Student: Which surface of this SpoIIAA-like protein from Flavobacteriaceae is the binder to cover?

The target sequence is: MSKRYDLGFAVVEIREDYLKNTISEGFLVMPKHNKLLLEFVTKYFKDTPFVYISNRINTYSVDPTVYHRTTKIDTLAGIAVVSKNHRQKKLTELESKFFEKELEYFSKIDEALEWKNKILKKE

The starting minibinder, 89 residues long, is: RTATITRKSKHKLKVLLDDGTILYLEVFRKDGLYVAKLYGEGTVKLAKPVKTKKELHEKAEYYVEKLREEGYEVIMEDNILKELANSVN

Tutor: A patch of loops and helices mixing hydrophobic and charged side chains. Every structure here, and every gain, loss or tie, is a computational estimate rather than a measurement. Each step alters the best design so far, beginning with a binder that has no reliable placement on the target.

Student: Should Ala47Met be considered a predicted gain in binding?

Tutor: No, it is predicted to lose binding, so the starting design stays. The position lies in the binder's fifth strand, but neither version docks convincingly, so contacts cannot explain the loss.

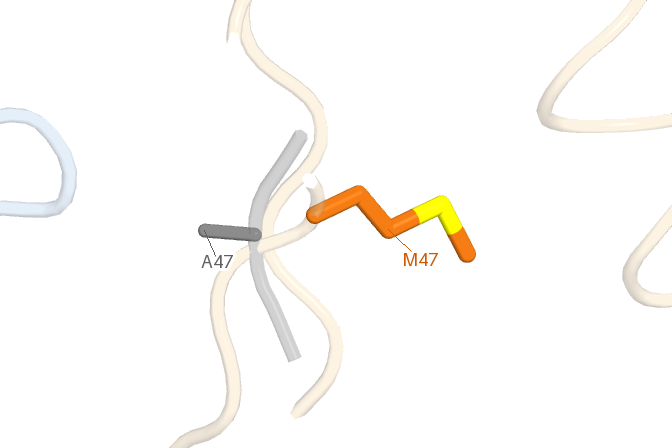
Ala47Met, with the old binder laid onto the new pose and no target residue near enough to draw; close-ups show old side chains gray, new ones orange and target residues blue. The close-ups each come from a single predicted structure, whose polar contacts are dashed; the text goes by what most predictions agree on, which may be fewer bonds.

Student: With Glu70Ala, does the modelled binder become less sticky?

Tutor: No, it is predicted to become stickier, and the substitution is kept. The binder now has a credible pose, with Ala70 in its first helix resting against target Phe98. A methyl group plausibly suits that aromatic neighbour better than a carboxylate does.

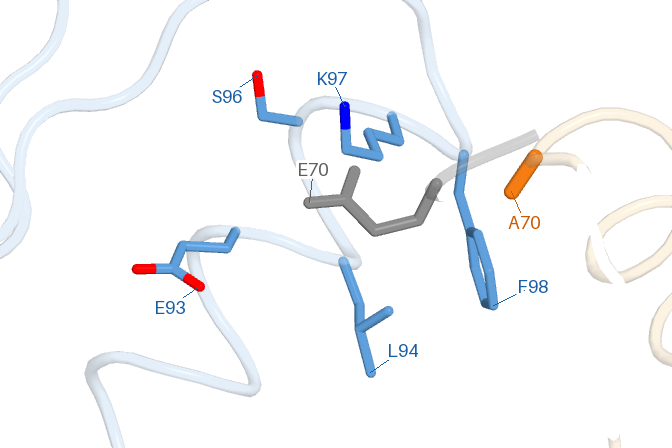
Glu70Ala, with target Glu93, Leu94, Lys97 and Phe98.

Student: What happens to predicted binding with Lys45Met + Pro49Phe?

Tutor: It probably deteriorates sharply. Binder loop residue Lys45 makes backbone hydrogen bonds with target Tyr60 and Val62 and touches Ser61, while Pro49, in the fifth strand, meets target Leu28. The variant has no dependable pose, and neither substitution can be blamed alone.

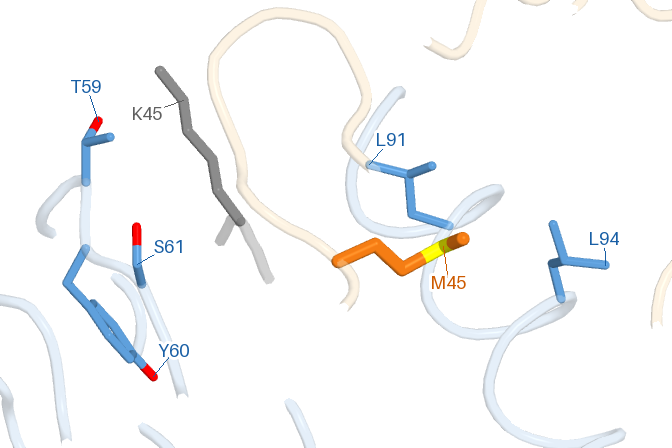
Lys45Met, with target Thr59, Tyr60, Ser61, Leu91 and Leu94.

Student: Does Leu38Val count as a computed gain?

Tutor: No, a large loss is predicted. Leu38 reaches from the binder's fourth strand to target Phe98, and with valine the placement becomes uncertain. Valine is still hydrophobic, but may be too short to fill that space.

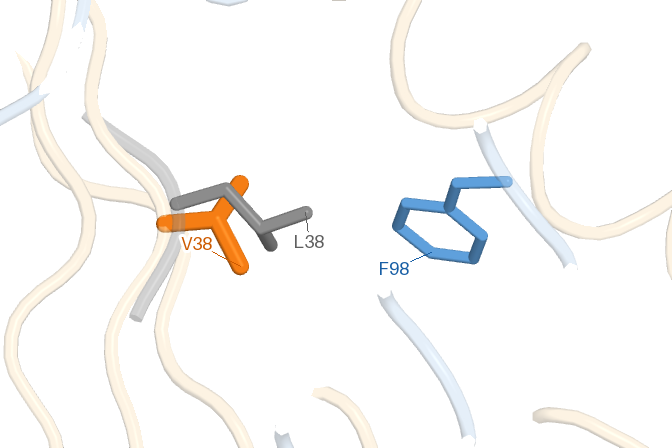
Leu38Val laid onto the earlier pose, with target Phe98.

Student: Is Glu41Gly expected to make the binder less sticky?

Tutor: Yes, much less sticky in the prediction. Binder loop residue Glu41 lies against target Arg87, forms a salt bridge with it, and hydrogen-bonds through its backbone to target Asn85. Glycine leaves no clear pose, perhaps because it removes side-chain packing and loosens the loop.

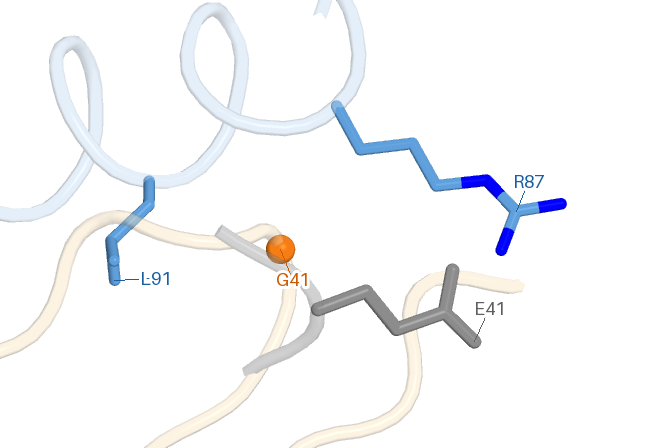
Glu41Gly laid onto the earlier pose, with target Arg87 and Leu91.

Student: How does modelled binding respond to Tyr62Ile?

Tutor: It probably improves, and Ile62 is carried forward. Tyr62, in the binder's first helix, only grazes target Pro64 and Phe99, whereas isoleucine sits against Phe98. Binder Leu38 switches from target Phe98 to Leu91, and binder Leu46 from target Phe99 to Glu95. Binder Leu17 gains contact with target Lys90, while binder Thr43 loses a hydrogen bond to target Gln88. The smaller hydrophobic residue may let the interface settle differently.

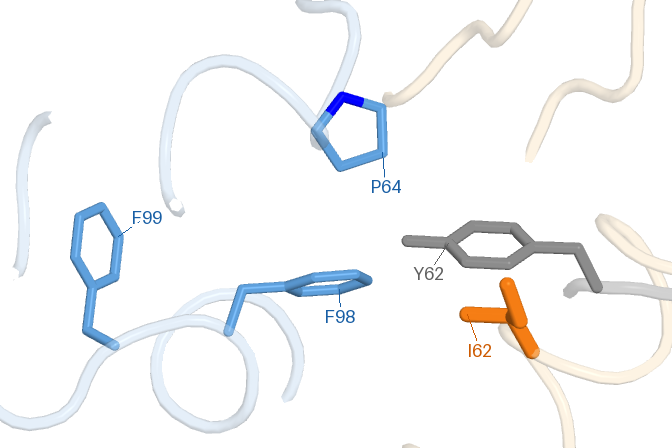
Tyr62Ile, with target Pro64, Phe98 and Phe99.

Student: Should Glu41Trp be considered a predicted gain?

Tutor: No, computed binding falls steeply. Glutamate's contacts with target Asn85 and Arg87 give way to an unresolved placement. The bulky indole may not fit at this loop position.

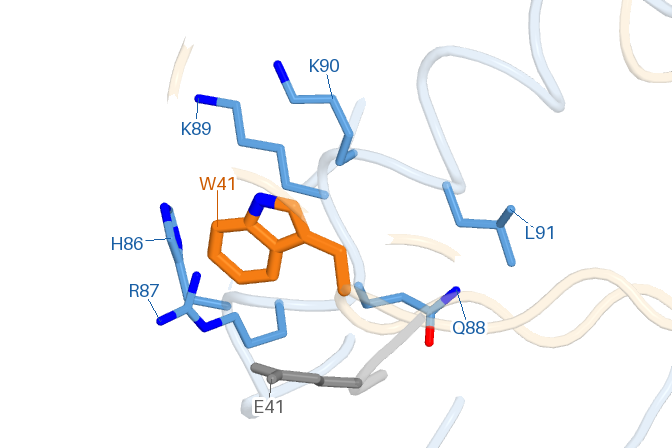
Glu41Trp laid onto the earlier pose, with target His86 through Leu91.

Student: Does Leu38Asp leave the modelled binder less sticky?

Tutor: Yes, it is predicted to be far less sticky. Binder Leu38 now touches target Leu91, and the aspartate variant finds no convincing pose. Burying a charge is costly, and together with valine, this suggests a need for both reach and hydrophobicity.

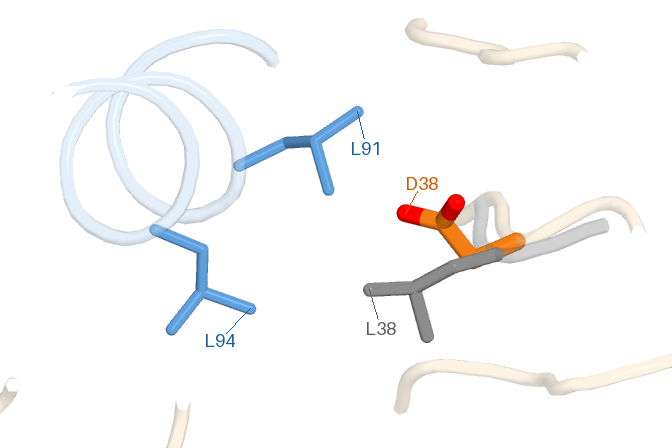
Leu38Asp laid onto the earlier pose, with target Leu91 and Leu94.

Student: What happens when the binder carries Ala47Ser?

Tutor: Predicted binding deteriorates greatly. Binder Ala47 pairs backbone to backbone with target Val62, and serine leaves the docking uncertain. Serine could make the same bond, so that contact does not explain the loss. Since methionine also fares worse, the position may prefer something both small and nonpolar.

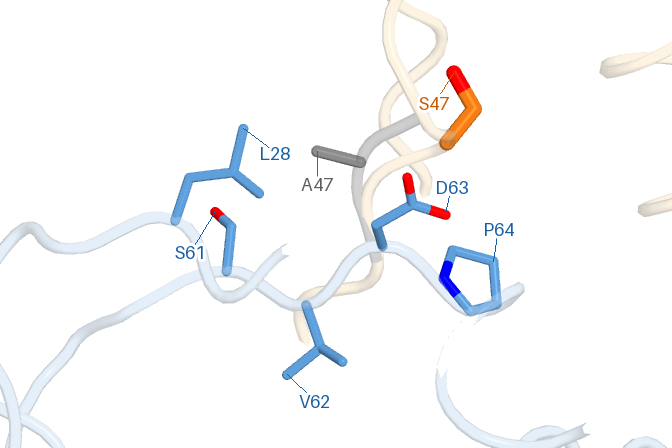
Ala47Ser laid onto the earlier pose, with target Leu28 and Ser61 through Pro64.

Student: Is Asp19His a gain in the predictions?

Tutor: No, it is expected to lose heavily. Asp19, in a binder loop, forms a salt bridge with target Lys90. Histidine lacks the negative charge, which may be why no reliable pose emerges.

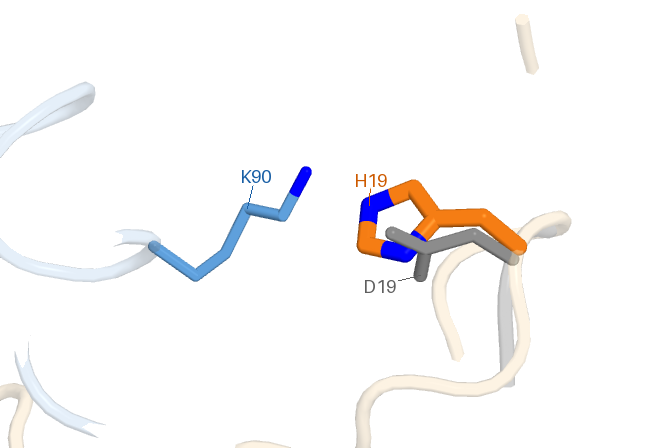
Asp19His laid onto the earlier pose, with target Lys90.

Student: With Tyr63Gln, is the binder expected to be less sticky?

Tutor: Yes, predicted binding is much weaker, and the placement becomes doubtful. Tyr63, in the binder's first helix, merely brushes target Pro64, which hardly explains so large an effect. Its ring might support the binder's own fold.

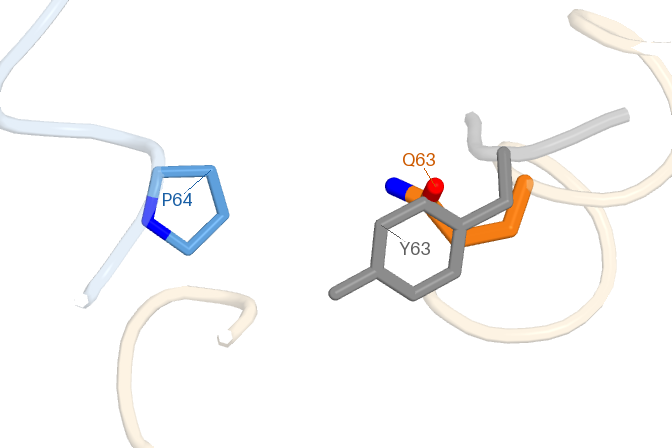
Tyr63Gln, with target Pro64.

Student: What does Gly42Tyr do to computed binding?

Tutor: It probably deteriorates severely. Binder loop residue Gly42 skims target Asn85, Arg87 and Gln88, and tyrosine yields no trustworthy pose. There may be no room for a ring, or the loop may need glycine's backbone freedom.

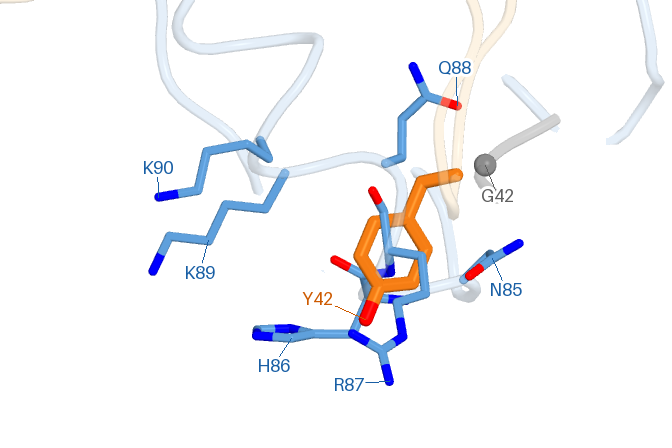
Gly42Tyr laid onto the earlier pose, with target Asn85 through Lys90.

Student: Should Lys48Phe be considered a predicted gain?

Tutor: Yes, a large gain is predicted, making this the best design so far. Lys48, in the binder's fifth strand, touches target Asp63 and Thr65 and forms a salt bridge with Asp63. Phenylalanine gives up that bridge and nestles against target Pro64, Thr65 and Phe98, while binder Pro49 picks up contact with Asp63. Covering this largely nonpolar patch seems worth more than the charge pair.

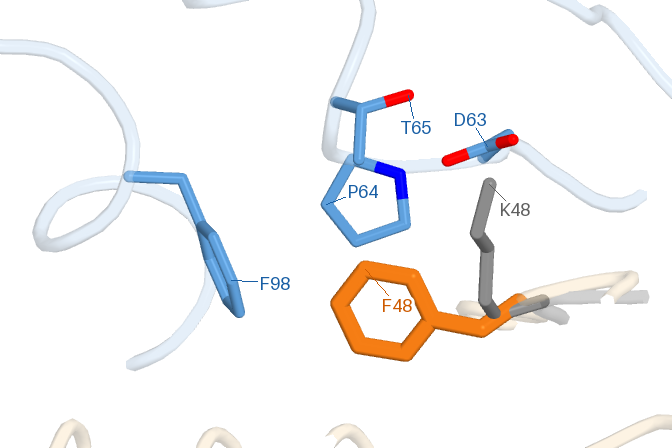
Lys48Phe, with target Asp63, Pro64, Thr65 and Phe98.

Student: Does Glu41His make the modelled binder less sticky?

Tutor: No, it is predicted to be about equally sticky, so Glu41 stays. Histidine loses the salt bridge but still lies against target Arg87 and keeps the backbone bond to target Asn85. In this design, the negative charge appears dispensable.

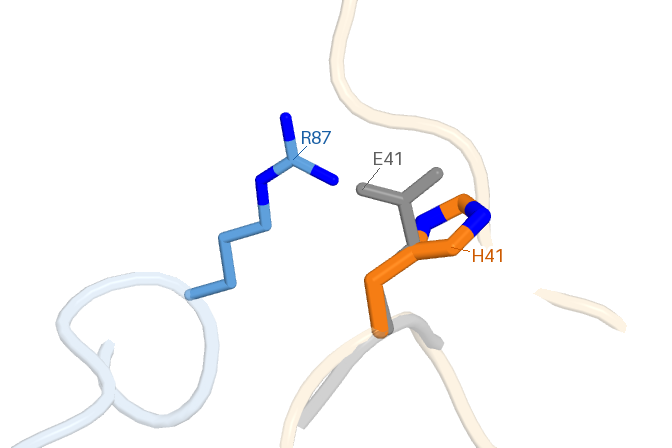
Glu41His, with target Arg87.

Student: What happens when the binder carries Lys45Ala + Leu67Met?

Tutor: Predicted binding improves, and both are kept. Binder Ala45 preserves the backbone bonds to target Tyr60 and Val62 and adds contact with Ser61. Met67, in the binder's first helix, touches target Leu94 as leucine does.

The nearby binder loop also adjusts. Glu41 trades its salt bridge with target Arg87 for a backbone hydrogen bond, and Gly42 gains a backbone bond to target Asn85. Binder Thr43 now leans on Arg87 but loses its backbone bonds to target Tyr60 and Gln88. Neither substitution is tested alone, so the credit belongs to the pair.

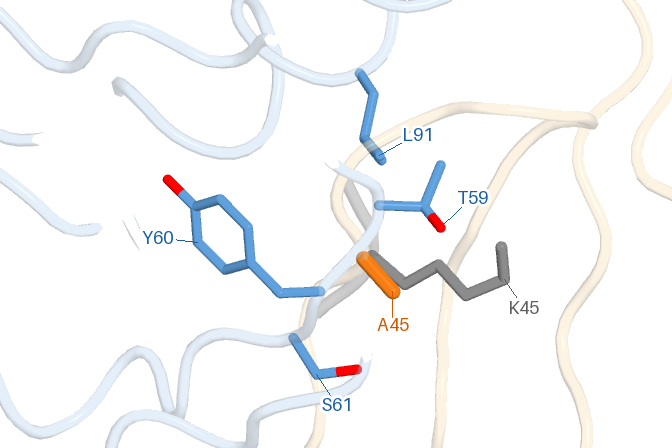
Lys45Ala, with target Thr59, Tyr60, Ser61 and Leu91.

Student: Does Glu41Lys count as a computed gain?

Tutor: No, predicted binding is about level, and Glu41 remains. Like glutamate, lysine makes backbone hydrogen bonds to target Asn85 and Arg87 and rests against Arg87. Tolerance of a reversed charge suggests that backbone contacts and packing matter more here.

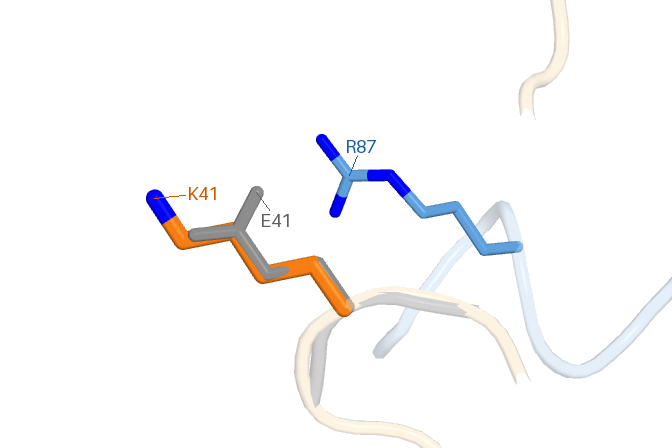
Glu41Lys, with target Arg87.

Student: Which design is best overall?

Tutor: The one carrying Lys45Ala + Lys48Phe + Tyr62Ile + Leu67Met + Glu70Ala. It is predicted to bind far better than the start, with a confidently modelled interface.

Its sequence is: RTATITRKSKHKLKVLLDDGTILYLEVFRKDGLYVAKLYGEGTVALAFPVKTKKELHEKAEIYVEKMREAGYEVIMEDNILKELANSVN

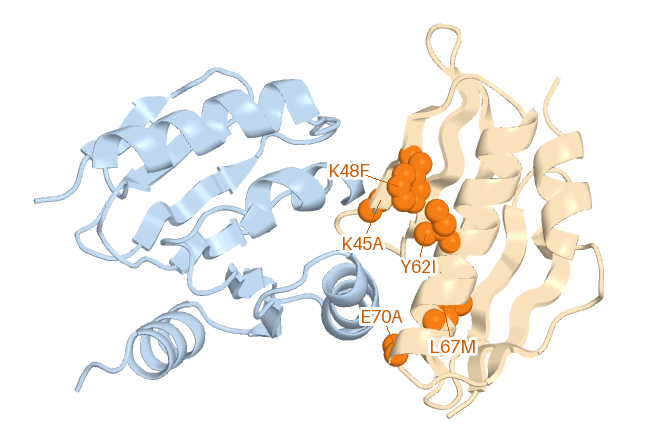
The final complex, with the target pale blue, the binder pale orange and side chains that differ from the start as orange spheres.

Student: What does this target want from a binder?

Tutor: The predictions favor hydrophobic cover for its helices: binder Phe48 and Ile62 on target Phe98, binder Leu46 and Phe48 on target Pro64, Leu38 on target Leu91, and Met67 on target Leu94. At binder position 70, which ends up against target Glu93, they prefer alanine to glutamate.

They also favor backbone pairing with target Tyr60 and Val62, supplied by the binder's small Ala45 and Ala47, and an acidic residue at binder position 19 facing target Lys90. Binder position 41 accepts glutamate, histidine or lysine against target Arg87, although glycine and tryptophan fare badly in earlier designs.

On the binder, the predictions argue against shortening or charging Leu38, putting bulk at Gly42, making Ala47 larger or polar, replacing Tyr63 with glutamine, or combining Met45 with Phe49.